The target was a head decoration protein from Pseudomonadota. Its binding site consisted mainly of two loops rich in small and polar residues, with neighbouring strands at the edge.

Target sequence: MSTQGYPLVPLSMKNEAQHRQALALTTNNAAQGKINVSSQVTLAAGATTTTVKDSRIGATTVISFCPLTADAAAALSGLYVSAQVKGQMTLTHANTASTDRTFAVTFIG

Starting binder, a 68-residue miniprotein: SMSYEELLALAKSEKERGIIRSFYQALENGMSEKEHRANVENFAKQEPKLADAARRLGKIILEAVKAQ

In silico complex, binder last:
Amino acid sequence: MSTQGYPLVPLSMKNEAQHRQALALTTNNAAQGKINVSSQVTLAAGATTTTVKDSRIGATTVISFCPLTADAAAALSGLYVSAQVKGQMTLTHANTASTDRTFAVTFIG
Amino acid sequence: SMSYEELLALAKSEKERGIIRSFYQALENGMSEKEHRANVENFAKQEPKLADAARRLGKIILEAVKAQ
């Protein structure tokens, strides 16, 4: 789930001045890194795979992980994306009982 | 069927809340019933003190998701 909901700009608006303002806001946000690329993922306890559904995932999207908990940090070395298609990825990881292997995730591309 | 919030209310501890979150999320993301049952037993083997809770909650959560 994304942690930020920055507004999108429609392809056209009747009010051109409003449209330019919306474009400027989005451009300035992007320059400050305020973009809708982040989410959180918690690895499935008792399993070796975790399925993640997110519309920002494409077949070639670059996905990165930042552990948010100690259990996530311990799990990082065995974690990888084992399948990736539009809308969904499969993470493969160690089978542990931890319910707190939570990562910040970014989607680029 | 029971909502996610109603399921979370069944937890008697923060550890049980974690169990509910994990099992519910996996089923919502397409884990099959067979995989879920195996997952519950794998968890129970690794956490004997929570095994009975995991089996009880795992069954309730599965039934709630199936009813959706």

On the binder's second helix, Ser22 and Asn29 hydrogen-bonded to the backbone of target Ala45 and Thr51, respectively. On its third helix, Asn39, Asn42, Phe43 and Gln46 met the target loops around Gly46 and Ala97. All structures and effects on binding described here came from computation, not experiment. Each candidate carried mutations in the binder and was compared with the working design, the best found up to that point.

## Candidate 1

With Glu28 to Lys, Gln46 to Lys and Asp52 to Glu in place, predicted binding fell. No reliable complex emerged. Gln46 had hydrogen-bonded to target Asn95 and the backbone of Ala97 while lying against Thr96. An amide both donates and accepts hydrogen bonds, whereas lysine only donates, which may have mattered. The starting binder remained the working design.

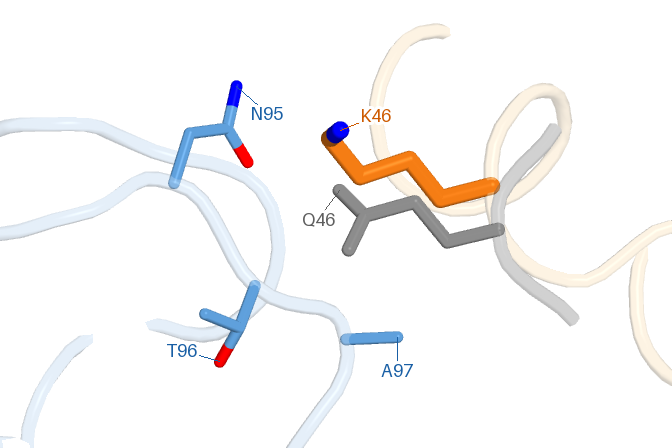
Gln46 to Lys beside target Asn95, Thr96 and Ala97, with the old side chain gray, the new one orange and target residues blue. Here and below, any dashes link polar atoms that lie close in one sampled model; the text goes by what most predictions agree on, which may be fewer bonds.

## Candidate 2

Together, Gly30 to Tyr, Met31 to Tyr and Asn42 to Met were predicted to be detrimental to binding. The binder's placement became uncertain. Methionine could not reproduce the side-chain hydrogen bonding of Asn42, which had engaged the backbone of target Gly46. The tyrosines also added bulk to a binder loop that had only grazed the target.

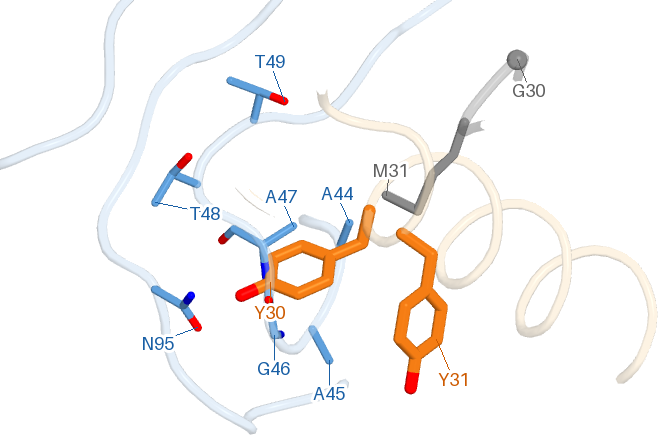
Met31 to Tyr and Gly30 to Tyr, laid onto the earlier pose near target residues Ala44 to Thr49.

## Candidate 3

Our model estimated that Glu5 to Asp, Ile19 to Phe and Lys59 to Arg greatly boosted binding. Positions 5 and 59 made no lasting target contact, and Phe19, in helix 2, merely brushed target Thr99, as isoleucine had. Nearby, binder Phe23 gained packing against target Ala45, while Ser22 stopped packing against Thr99. Helix 2 may have settled differently, but these small shifts did not explain so large a gain. All three mutations entered the working design.

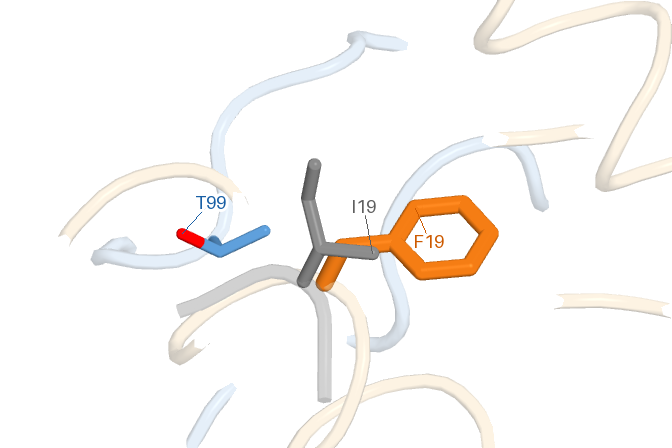
Ile19 to Phe beside target Thr99.

## Candidate 4

With Phe19 to Trp, Ala26 to Ser and Asn29 to Arg, predicted binding dropped sharply. The model found no convincing arrangement. Asn29 had bonded to the backbone of target Thr51, and the much longer arginine may have fitted poorly there. The other two positions, also in helix 2, had made only glancing contact.

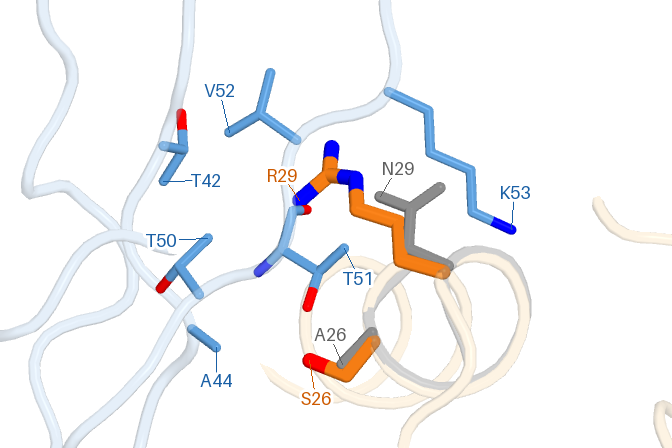
Asn29 to Arg and Ala26 to Ser, laid onto the earlier pose near target Ala44, Thr51 and Lys53.

## Candidate 5

Gly18 to Glu, Ser22 to Asp and Asn39 to Arg were predicted to be strongly detrimental. The complex could not be modelled with confidence. Ser22 had bonded to the backbone of target Ala45, and Asn39 had rested against Gly46 and Ala47. Bringing charges against this uncharged loop may have cost more in lost hydration than it repaid.

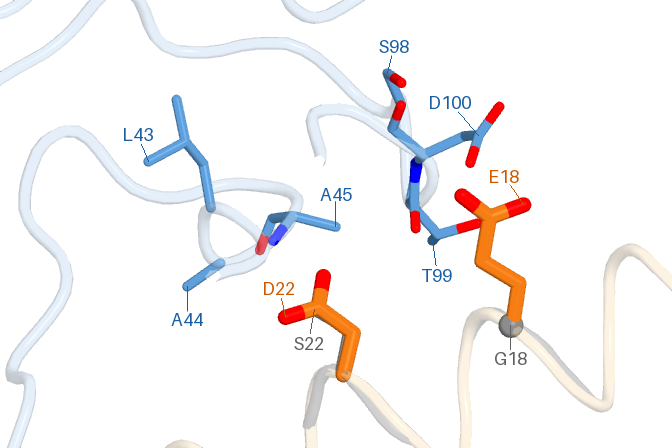
Ser22 to Asp and Gly18 to Glu, laid onto the earlier pose near target Ala45, Thr99 and Asp100.

## Candidate 6

The model estimated that Gly18 to Val, Asn29 to Ser and Asn42 to Phe greatly diminished binding. No dependable pose remained. Both asparagines had bonded to target backbone, at Thr51 and Gly46 respectively. Serine has a shorter reach and phenylalanine has no polar group, so both bonds were plausibly at risk.

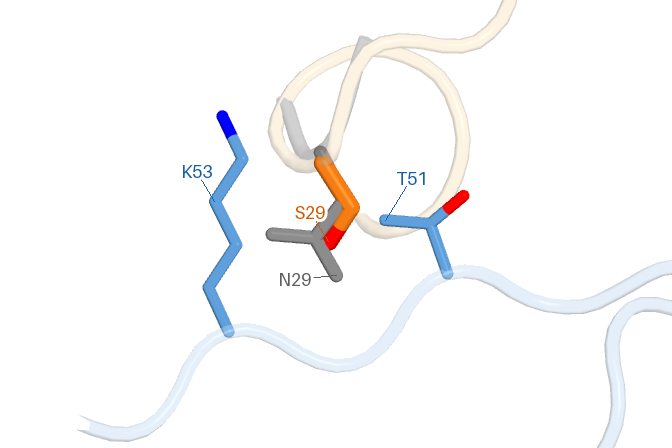
Asn29 to Ser, laid onto the earlier pose near target Thr51 and Lys53.

## Candidate 7

With Phe19 to Ile, Ser22 to Thr and Gln46 to Tyr in place, computed binding fell steeply. The docking was unresolved. Threonine kept a hydroxyl but added a methyl group where serine had met target Ala45, and tyrosine put a rigid ring in place of the amide bridging target Asn95 and Ala97. Reversing the earlier mutation at position 19 may also have contributed.

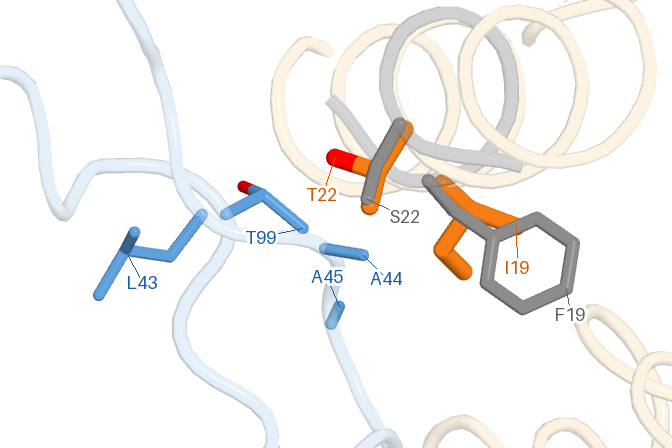
Ser22 to Thr and Phe19 to Ile, laid onto the earlier pose near target Ala45 and Thr99.

## Candidate 8

Applied together, Ile20 to Val, Ser22 to Asn and Ala38 to Arg were predicted to be beneficial. Serine had bonded only to the backbone of target Ala45. Asn22 bonded to the backbone of both Leu43 and Ala45 and packed against Ala44, Ala45 and Thr99. An amide suits an exposed loop, where unpaired backbone groups offer several partners.

Positions 20 and 38 formed no steady target contacts, making Asn22 the likeliest, though unproven, source of the gain. The gain came even though binder Asn29 lost its hold on target Thr51 and binder Phe43 its packing on Ala45. This candidate became the working design.

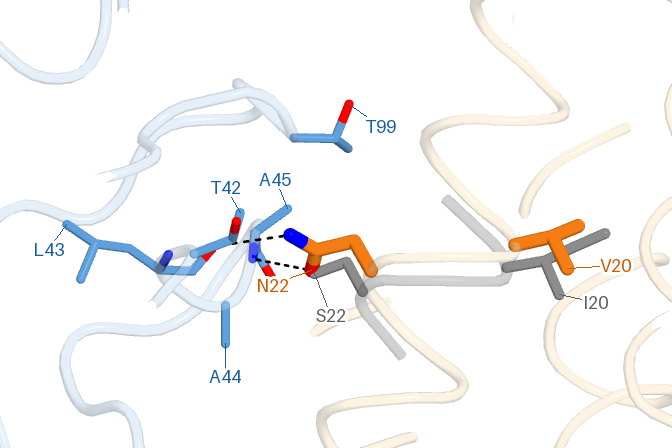
Ser22 to Asn and Ile20 to Val, with target Leu43, Ala44, Ala45 and Thr99.

## Candidate 9

Our model estimated that Asn22 to Ala, Asn42 to Asp and Gln46 to Glu severely weakened binding. It could not place the binder reliably. Alanine removed the amide that held target Leu43 and Ala45. The two acids preserved shape but, when ionized, cannot donate hydrogen bonds, a probable handicap beside target Gly46, Asn95 and Ala97.

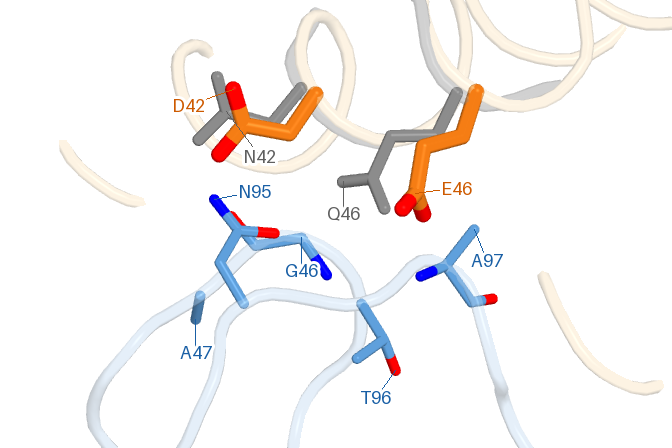
Gln46 to Glu and Asn42 to Asp, laid onto the earlier pose near target Gly46, Asn95 and Ala97.

## Candidate 10

With Phe19 to Trp, Phe23 to Met and Gln46 to Asp, predicted binding declined greatly. No credible pose was found. Methionine replaced the flat ring that had covered target Ala45, while aspartate was both charged and perhaps too short to span target Asn95 and Ala97.

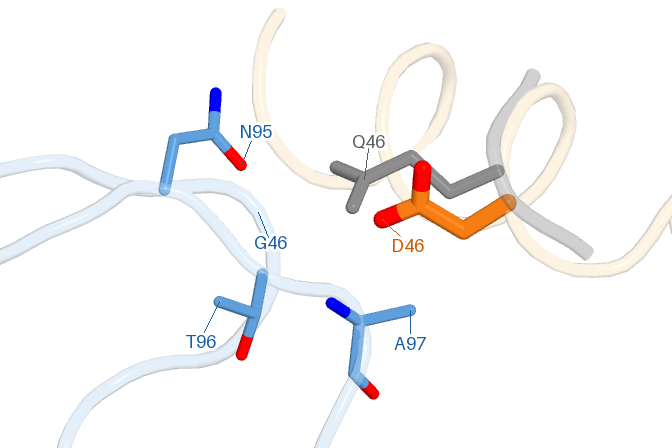
Gln46 to Asp, laid onto the earlier pose near target Asn95, Thr96 and Ala97.

## Candidate 11

Gly18 to Ser, Phe19 to Tyr and Gln46 to Thr were predicted to be highly detrimental. The binding geometry was left in doubt. Positions 18 and 19 had scarcely reached target Thr99, so suspicion fell on position 46, where threonine was polar but lacked glutamine's reach toward target Asn95 and Ala97.

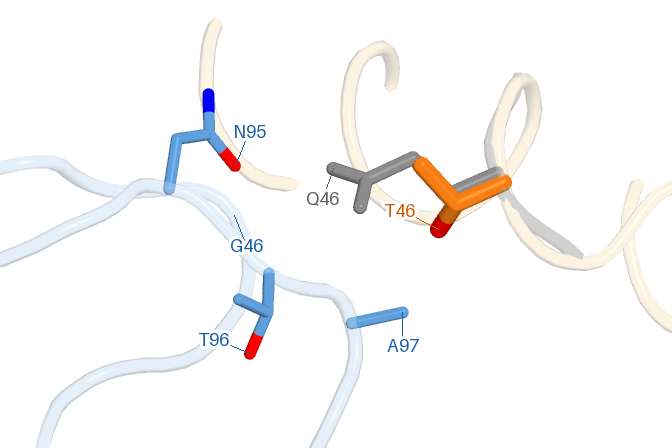
Gln46 to Thr, laid onto the earlier pose near target Asn95, Thr96 and Ala97.

## Candidate 12

The model estimated that Phe23 to Ala, Glu28 to Ile and Phe43 to Ile greatly reduced binding. It gave no trustworthy complex. Phe23 and Phe43 had lain against target Ala45 and Ala97, respectively. Because alanine protrudes so little, the binder probably had to supply the bulk at these contacts, and both replacements were smaller.

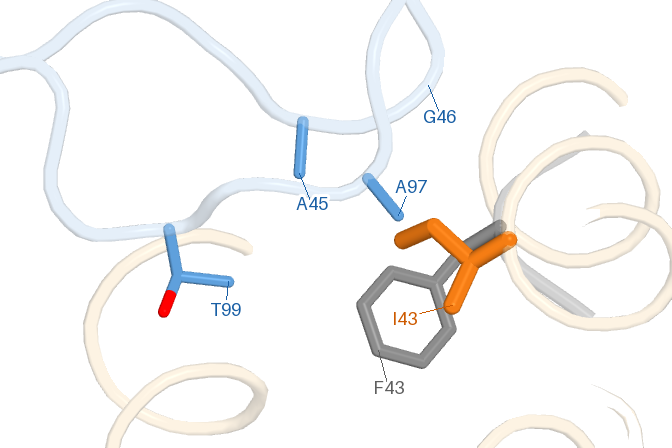
Phe43 to Ile, laid onto the earlier pose near target Ala45 and Ala97.

## Candidate 13

With Phe23 to Trp, Asn39 to Ser and Gln46 to Lys in place, predicted binding fell markedly. The pose was again uncertain. Tryptophan may have crowded target Ala45, serine offered less surface to Gly46 and Ala47, and lysine removed the amide facing Asn95.

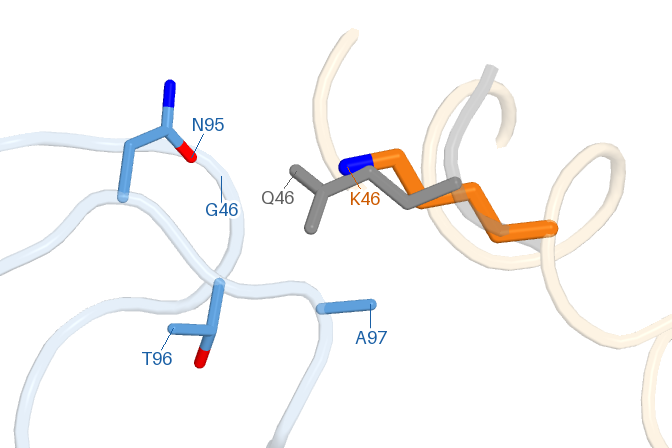
Gln46 to Lys beside target Asn95, Thr96 and Ala97.

## Candidate 14

Asn22 to Leu, Phe23 to Gly and Asn39 to Asp were predicted to be very damaging to binding. No firm interface was modelled. Leucine resembles asparagine in size, but its side chain could not hydrogen-bond to target Leu43 and Ala45. Glycine removed the adjacent ring and may have loosened helix 2, while aspartate brought charge toward target Gly46.

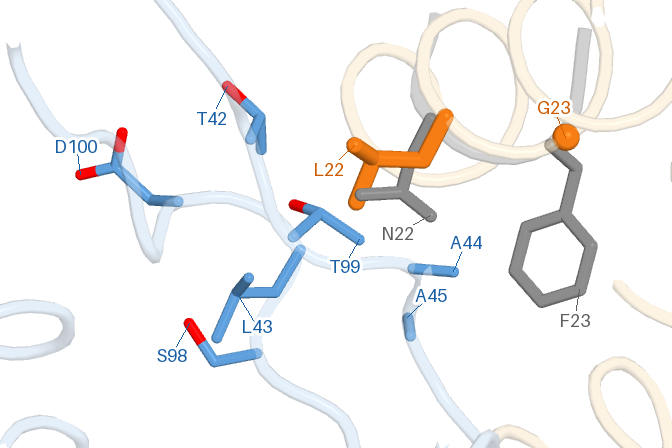
Asn22 to Leu and Phe23 to Gly, laid onto the earlier pose near target Leu43, Ala45 and Thr99.

## Candidate 15

Our model estimated that Gly18 to Ala, Phe19 to Tyr and Asn22 to Ser greatly diminished binding. Here the contacts could be compared directly. Ser22 kept the bond to target Ala45 but lost the bond to Leu43 and all of asparagine's packing, while Tyr19 still only skimmed target Thr99.

Binder Ala18 now packed against target Thr99, binder Asn29 recovered its bond to target Thr51, and binder Asn42 touched target Asn95. These gains did not compensate, suggesting that the close fit at position 22 was worth more than the added contacts elsewhere.

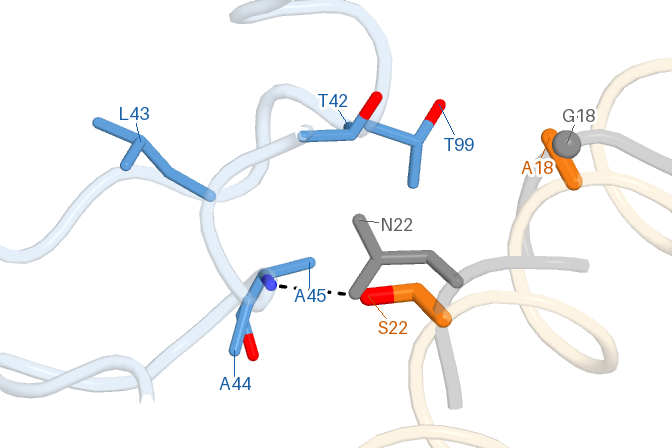
Asn22 to Ser and Gly18 to Ala beside target Leu43, Ala45 and Thr99.

## Candidate 16

With Asn22 to Arg, Met31 to Val and Gln46 to Met, computed binding dropped heavily. The binder had no well-defined position. Arginine was probably too long for the space beside target Leu43 and Ala45, and methionine approximated glutamine's length without its hydrogen bonding to target Asn95 and Ala97.

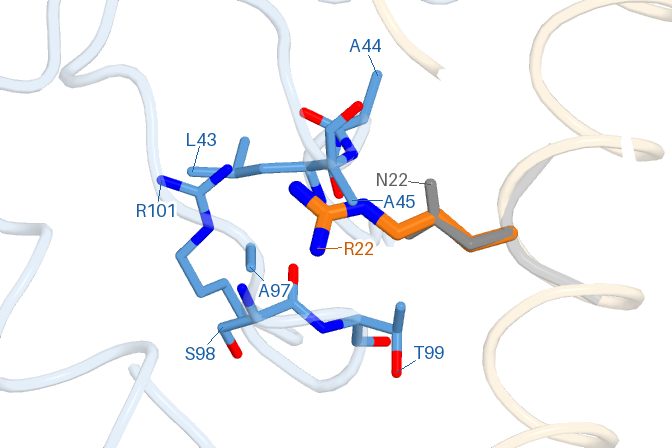
Asn22 to Arg, laid onto the earlier pose near target Leu43, Ala45 and Thr99.

## Candidate 17

Val20 to Ile, Asn22 to Ser and Gln46 to Asn were predicted to be strongly unfavorable. No secure pose resulted. The first two restored starting residues, giving up the amide that had reached target Leu43. Asn46 retained an amide on a side chain one carbon shorter, hinting that distance mattered as well as chemistry at target Asn95 and Ala97.

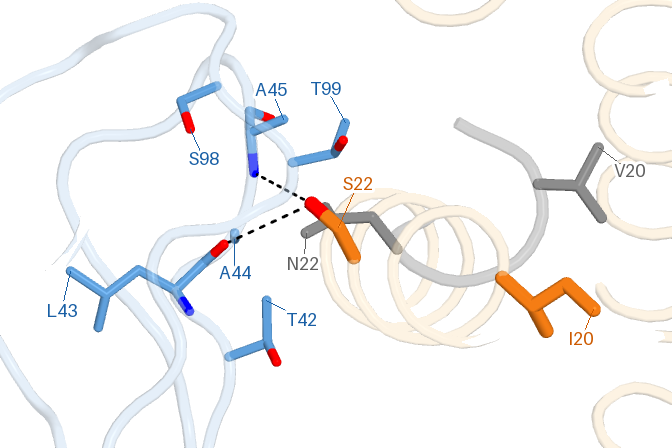
Asn22 to Ser and Val20 to Ile, with target Leu43, Ala44, Ala45 and Thr99.

## Candidate 18

The model estimated that Asn39 to Phe, Phe43 to Leu and Gln46 to Glu greatly weakened binding. It did not settle on a convincing complex. All three lay in helix 3, and together they added bulk against target Gly46 and Ala47, removed a ring from Ala97 and placed a charge beside Asn95.

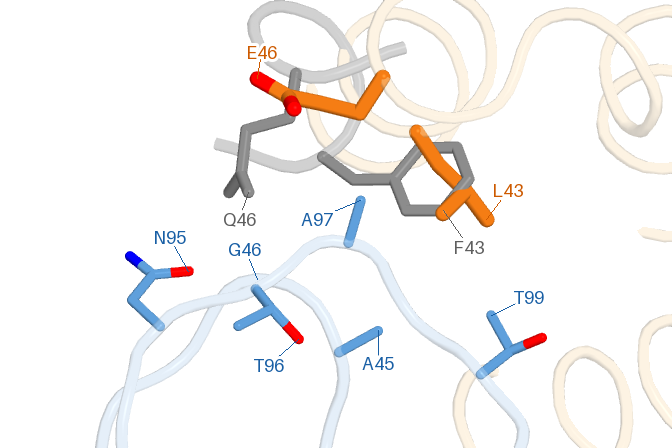
Gln46 to Glu and Phe43 to Leu, laid onto the earlier pose near target Asn95, Thr96 and Ala97.

## The resulting design

Candidate 8 was the best overall, with a confidently modelled interface and far better predicted binding than the start. It carried Glu5 to Asp, Ile19 to Phe, Ile20 to Val, Ser22 to Asn, Ala38 to Arg and Lys59 to Arg.

Final sequence: SMSYDELLALAKSEKERGFVRNFYQALENGMSEKEHRRNVENFAKQEPKLADAARRLGRIILEAVKAQ

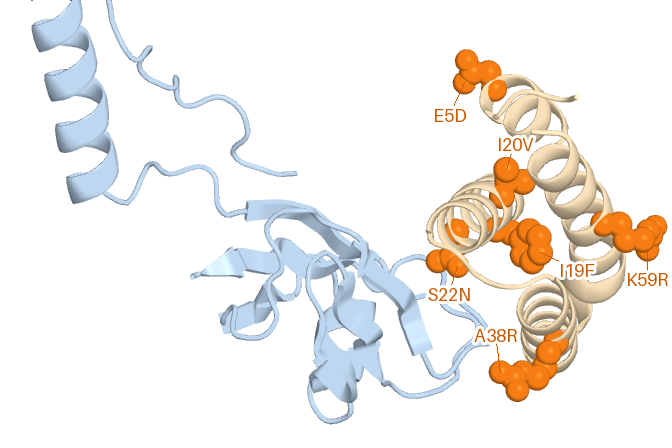
The whole final complex, with the target pale blue, the binder pale orange and side chains that differ from the start as orange spheres.

## What the target favored

The predictions favored neutral amides of the right length against the two target loops. Binder Asn22 bonded to the backbone of Leu43 and Ala45, Asn42 to that of Gly46, and Gln46 to Asn95 and the Ala97 backbone. Asn39 supplied compact packing against target Gly46 and Ala47. Binder Phe23 and Phe43 covered target Ala45 and Ala97, respectively, with Glu47 also resting on Ala97. The bond to target Thr51 appeared dispensable.

The predictions argued against replacing the four amides with charged, hydrophobic or shorter side chains, and against resizing the two rings. Because mutations always came in groups, these preferences were inferred from recurring patterns, and no single residue's contribution was isolated.